# Nanobody substitutions against a Borreliella EIIA domain

The target is the PTS EIIA type-1 domain of the PTS system glucose-specific EIIA component from Borreliella burgdorferi.

Target sequence: DEAFAEKIVGDGIAILPTSNELLAPCDGKIGKIFKTNHAFSLETKEGVEIFVHFGINTLNLNGKGFTRVAEEGINVKQGEVIIRLDLEYLKEHSESVITPVVIAN

Starting nanobody, numbered sequentially: QLQLVETGGGLVKPGGSLRLSCVVSGFTFSYLGTAWVRQAPGKELEWVSSIFADGELTYYEDSVKGRFTISTDNAKNTLYLQMSSLKPEDTAVYYCARVEFQPDGTRYVHWGQGTQVTVSS

Structure prediction before any mutation:
């Protein structure tokens, strides 16, 4: 019961970034890169939508510490850099750098 | 303490429209995404629609595409589901649910109490 309910609304994991790069978690097509560059979505060939959100409440940083590398609509391979991070800055100014990776659909 | 309260359900005839609201109150560390989930009598929970990241990403289950629109008003901490061209098959209790991640990475899903939507002649 609990497991079903939790999976229906965005099943996923949280990762701890250790580098200055936020990477594509798998092959797919970049859908949205948020204006503040802290999050992006990616659609796999199978139609699975994956949402990657750097940190907790990092929208409030208004883009500081993030640099967009990829563009919306391009196809990427697992491990390609999507957003470059000033991780030292982000650790100092974020509540948490724990990064949710969730299935959005 | 985080609370989600759904309103706007009711009885409506086929082809009609209804707008559900979900007011979110209380403290939260992170806003990741909010969803509508429904349960028809005798059936399992069914995901209907999700909205992520301040309203910029929306997703819909195939059977409601083109008929339902999810939206949010972040200033009012309110999630909406605009339903149109309603069918008897849409009859269900509709719940809103919010996915949050704590600073330590713990994932929580918060649920409302649900609102009944009945589509009948």
């Amino acid at each position: 019961d609990e497991a079903f309910a939790e999976k229906i609304v965005g099943d996923g994991i949280a990762i701890l970034p250790t580098s200055n790069e936020l990477l594509a978690p798998c092959d797919g097509k970049i859908g949205k890169i948020f204006k503040t560059n802290h999050a992006f979505s990616l659609e796999t060939k199978e139609g699975v939508e994956i949402f990657v959100h750097f940190g907790i409440n990092t929208l409030n940083l208004n883009g500081k510490g993030f640099t967009r590398v990829a563009e919306e609509g391009i196809n990427v391979k697992q491990g390609e850099v999507i957003i470059r991070l000033d991780l030292e800055y982000l650790k100092e100014h974020s509540e948490s750098v724990i990064t949710p990776v969730v299935i959005a659909n | 303490q985080l609370q989600l309260v759904e309103t706007g359900g009711g009885l409506v005839k086929p082809g009609g429209s209804l707008r559900l609201s979900c007011v979110v109150s209380g403290f939260t560390f992170s806003y990741l995404g909010t969803a509508w989930v429904r349960q028809a009598p005798g059936k399992e929970l069914e995901w209907v629609s999700s909205i992520f990241a301040d309203g910029e990403l929306t997703y819909y289950e195939d059977s409601v595409k083109g008929r339902f629109t999810i939206s949010t008003d972040n200033a009012k901490n309110t999630l909406y589901l605009q339903m149109s061209s309603l069918k008897p098959e849409d009859t269900a209790v509709y719940y809103c649910a919010r996915v949050e991640f704590q600073p330590d990475g713990t994932r929580y899903v918060h649920w409302g109490q649900g609102t009944q939507v009945t589509v009948s002649s």

All structures and effects on binding are computational predictions, not measurements.

## 1. Ala53 to Trp, Tyr59 to Gln

In the binder's CDR2, Ala53 rests against target Phe34 and Phe51, and Tyr59 against target Glu49, Ala104 and Asn105. The predicted effect of this pair on binding is strongly unfavorable.

No reliable pose emerges. Tryptophan may be too bulky, or the tyrosine ring may be missed. The starting design remains the current lead.

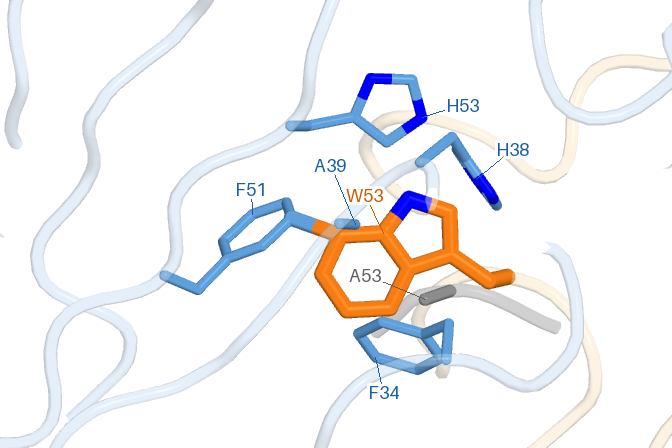
Ala53 to Trp, old side chain gray and new orange, with target Phe34, His38, Ala39, Phe51 and His53 in blue. In every panel, a dashed line is a polar contact in that particular model; a bond that most other predictions lack is treated as absent in the text.

## 2. Ser30 to Gly, Leu32 to Ile

In CDR1, Ser30 touches target Ile56, while Leu32 meets target Phe51, His53, Pro100 and Val102. Predicted binding improves over the current lead.

Gly30 makes a backbone hydrogen bond to target Asn57, replacing one from binder Phe29. Ile32 keeps leucine's partners except Val102, and binder Ala53 leaves target Phe51. Glycine may let the loop settle better, though neither substitution is isolated. Both carry forward.

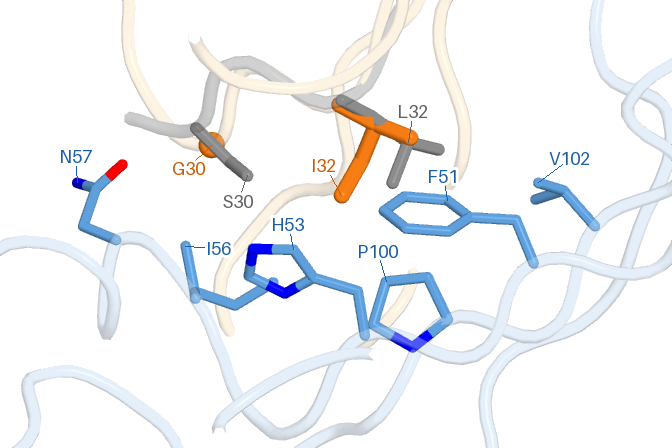
Ser30 to Gly and Leu32 to Ile, with target Phe51, His53, Ile56, Asn57 and Pro100.

## 3. Ser50 to Phe, Gln102 to Ile

Ser50 in CDR2 only grazes target Ala104, as Gln102 in CDR3 does target Ile56. According to the prediction, the pair likely diminishes binding.

Phe50 reaches target Val9, and Ile102 stays peripheral. CDR2 gains salt bridges to target Lys32 and Lys35, but binder Ala53 and Leu57 lose packing. The added ring may displace its neighbors. Neither substitution is kept.

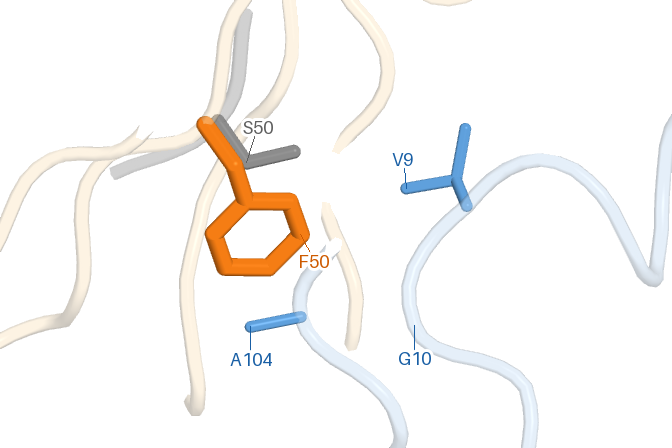
Ser50 to Phe, with target Val9, Gly10 and Ala104.

## 4. Phe29 to Ser, Val99 to Leu

Phe29 in CDR1 now lies against target Ile56 and Glu95, and Val99 in CDR3 against target Val9. This mutant is predicted to bind better.

Ser29 hydrogen-bonds to target Asn57, and the longer Leu99 reaches target Gly10. A small hydroxyl group plausibly suits the asparagine amide, while leucine may fill space beside the glycine. Either could explain the gain, and both join the current lead.

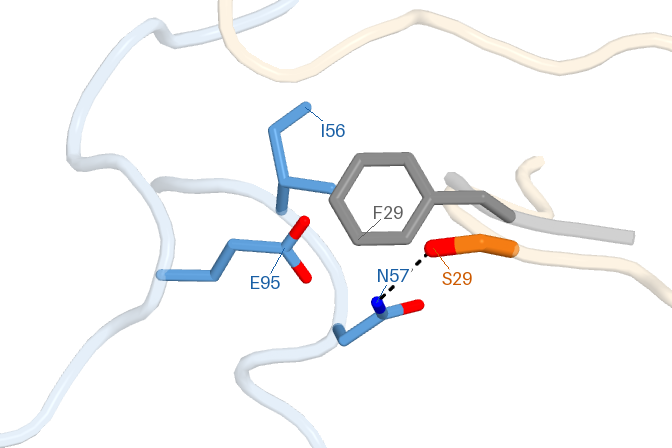
Phe29 to Ser, with target Ile56, Asn57 and Glu95.

## 5. Asp104 to Gln

Asp104 in CDR3 scarcely reaches target Ile98. For predicted binding, the substitution is neutral.

Gln104 is equally peripheral, suggesting that the charge matters little here. Elsewhere, binder Val109 gains packing while Ala35 and Trp111 lose some. The current lead stands.

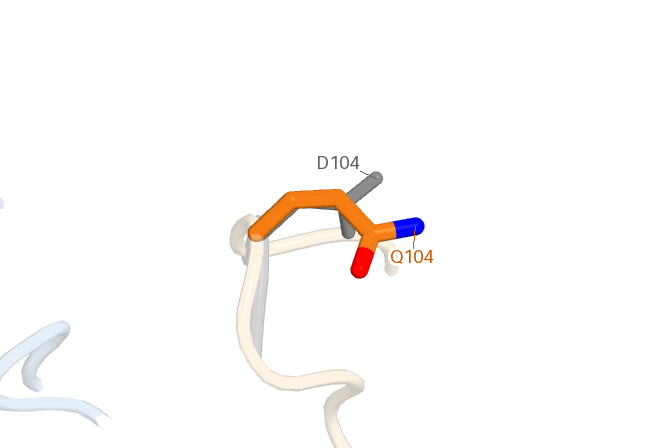
Asp104 to Gln, with no target residue close enough to draw.

## 6. Leu57 to Phe, Gln102 to Gly

Leu57 in CDR2 contacts target Phe34, Ser41 and Phe51, and binder Gln102 skims target Ile56. The computed call on binding is neutral.

Phe57 adds target Lys32 and Phe40 to its partners, but binder Tyr59 loses its hydrogen bond to target Glu49 and its contact with Asn105. Gly102 remains marginal. Gains and losses may cancel, and the pair is set aside.

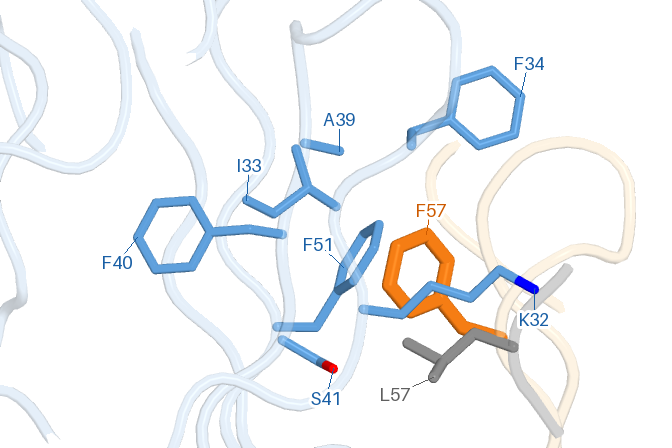
Leu57 to Phe, with target Lys32, Phe34, Phe40, Ser41 and Phe51.

## 7. Ile32 to His, Ala53 to Met

Binder Ile32 sits against target Phe51, His53 and Pro100, and binder Ala53 against target Phe34. Predicted binding deteriorates sharply versus the current lead.

His32 adds target Val102, and Met53 adds target Ala39, Phe40 and Phe51, but binder Ser29 loses its hydrogen bond. The extra contact may reflect crowding, or come at the cost of burying a polar histidine. Both are dropped.

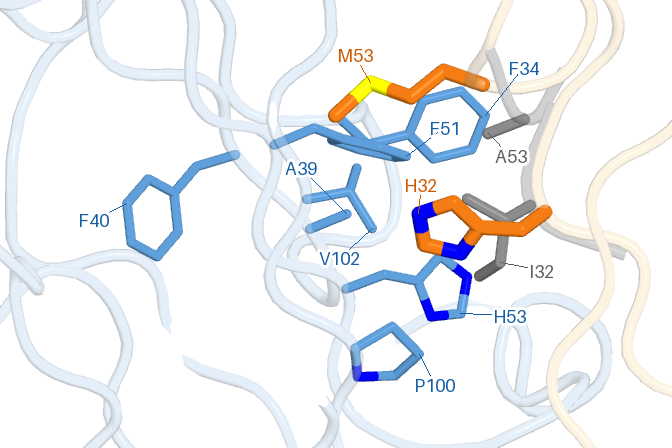
Ile32 to His and Ala53 to Met, with target Phe34, Phe51, His53 and Pro100.

## 8. Gly30 to Tyr, Leu99 to Ser

Binder Gly30 bonds through its backbone to target Asn57, and binder Leu99 covers target Gly10. By the prediction, the pair likely weakens binding greatly.

Tyr30 contacts target Ile56 and Asn57 and hydrogen-bonds to Glu95, but binder Ser29 loses its bond. Ser99 hardly reaches target Val9, and binder Ala35 and Val37 leave target Val9 and Ile8. Disturbed CDR1 bonding and thinner hydrophobic packing could both contribute. The current lead is unchanged.

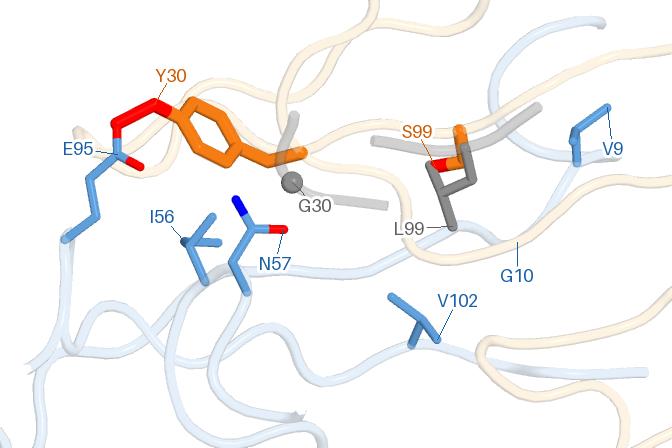
Gly30 to Tyr and Leu99 to Ser, with target Val9, Gly10, Ile56, Asn57 and Glu95.

## 9. Tyr31 to Asp, Gln102 to Ser

Tyr31 in CDR1 and Gln102 in CDR3 only brush target Asn57 and Ile56, respectively. The mutant is expected to bind slightly worse.

Both new residues remain peripheral. The hydrogen bond from binder Ser29 to target Asn57 disappears, which may explain the small decline. Neither substitution carries forward.

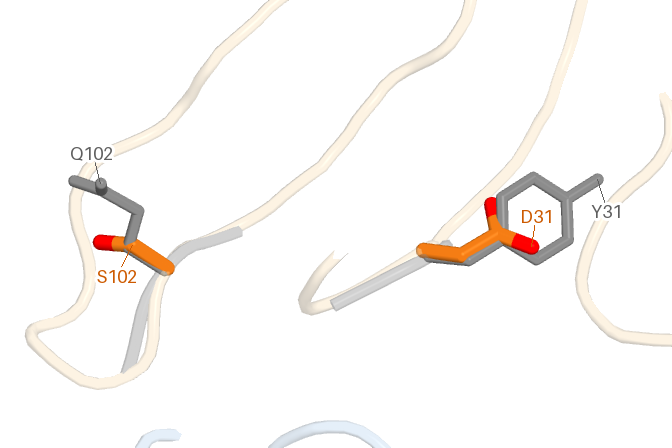
Tyr31 to Asp and Gln102 to Ser, with no target residue near enough to show.

## 10. Phe52 to Leu

Phe52 in CDR2 spans target Phe51 and Ala104. For modelled binding, the substitution is detrimental.

Leu52 retains only target Phe51, and binder Tyr59 loses its hydrogen bond to target Glu49 as other contacts rearrange. The broad aromatic ring probably fills this hydrophobic patch better than leucine. Phe52 stays.

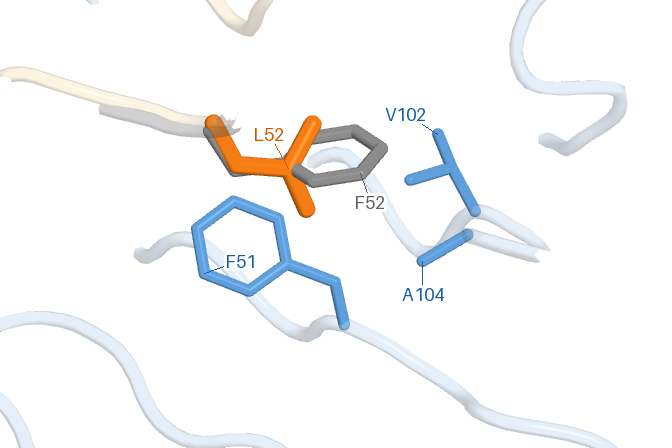
Phe52 to Leu, with target Phe51, Val102 and Ala104.

## 11. Ala53 to Gly

The methyl group of binder Ala53 leans on target Phe34. The predicted effect of removing it is favorable.

Gly53 makes little contact with that ring, but binder Glu56 gains a hydrogen bond to the backbone of target Lys35. Extra room or flexibility may let CDR2 seat better, consistent with the poor showing of the mutants carrying Trp or Met here. Gly53 enters the current lead.

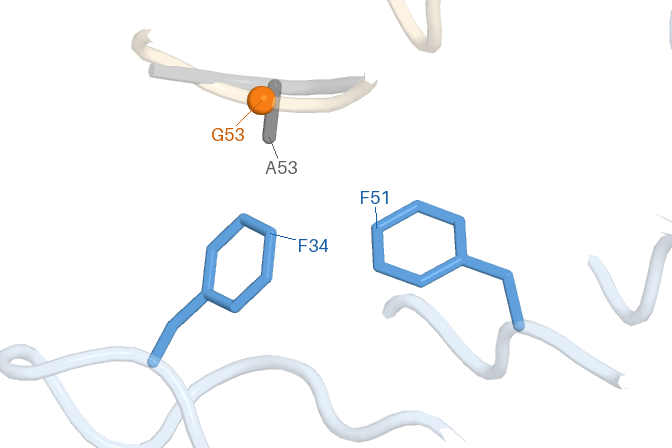
Ala53 to Gly, with target Phe34 and Phe51.

## 12. Gln102 to Thr, Asp104 to Arg

These CDR3 residues lightly touch target Ile56 and Ile98, respectively. Computed binding falls far below that of the current lead.

The pose shifts. Arg104 forms a salt bridge with target Glu2, Thr102 has no stable partner, and CDR1 loses its hydrogen bonds to target Asn57 and its packing against His53. The new contacts apparently cannot compensate. The pair is discarded.

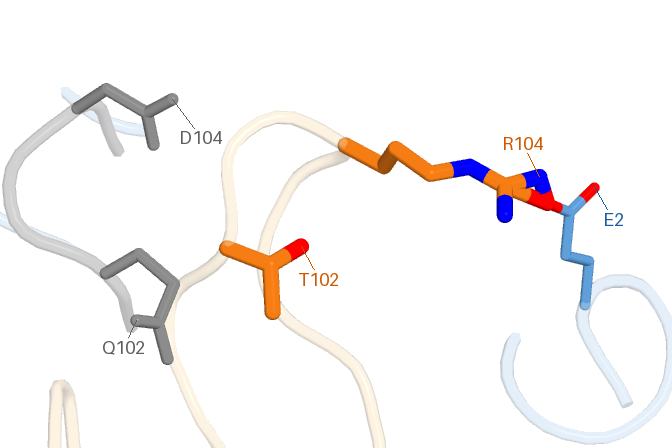
Gln102 to Thr and Asp104 to Arg, with target Glu2 and the old binder overlaid on the new pose.

## 13. Asp104 to Arg

Binder Asp104 lies just within reach of target Ile98. The prediction is that this substitution alone likely leaves binding about unchanged.

Arg104 also just grazes that residue. The previous decline therefore seems to stem from Thr102 or the combination. The current lead keeps Asp104.

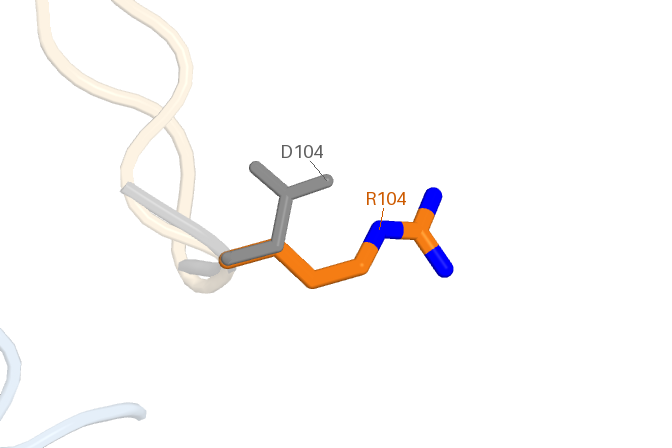
Asp104 to Arg, with no target residue within drawing range.

## 14. Asp104 to Arg, Tyr108 to Arg

In CDR3, Asp104 skims target Ile98, and Tyr108 has no consistent target partner. The mutant is predicted to bind about as well as the current lead.

Neither arginine gains a contact, so the added positive charge probably lies too far out to matter. Neither is adopted.

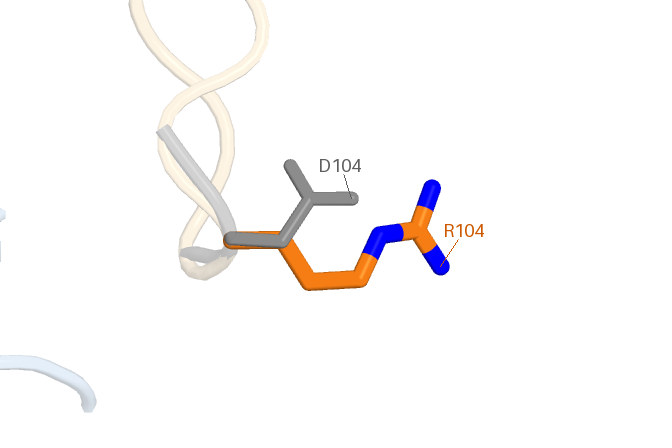
Asp104 to Arg, with no target residue close enough to appear.

## The resulting design

The best design is mutant 11, which combines Phe29 to Ser, Ser30 to Gly, Leu32 to Ile, Ala53 to Gly and Val99 to Leu. It is predicted to bind far better than the start, with a confidently modelled interface.

Final sequence: QLQLVETGGGLVKPGGSLRLSCVVSGFTSGYIGTAWVRQAPGKELEWVSSIFGDGELTYYEDSVKGRFTISTDNAKNTLYLQMSSLKPEDTAVYYCARLEFQPDGTRYVHWGQGTQVTVSS

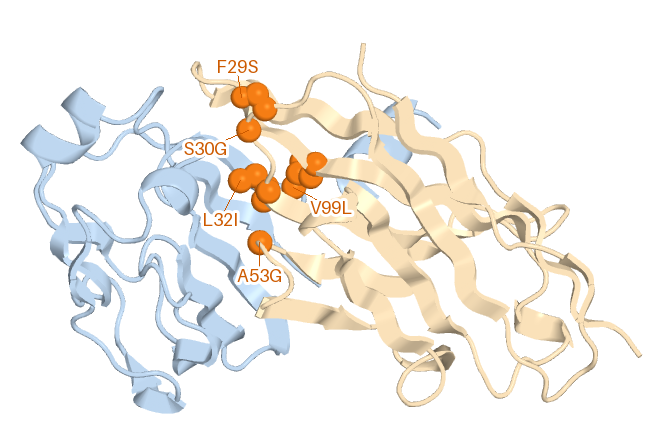
The final complex, target pale blue and binder pale orange, with side chains that differ from the start as orange spheres.

## What this target wants from a binder

The predictions favor hydrophobic cover over two target patches. Around target Ile8, Val9 and Gly10, it comes from binder residues including Val37, Trp47, Leu99, Val109 and Trp111. Around target Phe34, Phe51 and Pro100, it comes from binder Ile32, Phe52, Leu57 and Phe101, with an aromatic ring preferred over leucine at 52.

Polar contacts complete the modelled interface: binder Ser29 and Gly30 bond to target Asn57, Glu56 to the backbone of target Lys35, Tyr59 to target Glu49, and Arg107 to target Glu6. The favored designs have small residues at binder positions 29, 30 and 53, although only the benefit of Gly53 is isolated.

The predictions disfavor mutants with bulk at binder positions 30, 50 or 53, polar residues at 32 or 99, or Gln at 59, though this evidence comes from paired substitutions. Changing charge at 104 or 108 offers no predicted gain, and no mutant replacing Gln102 improves.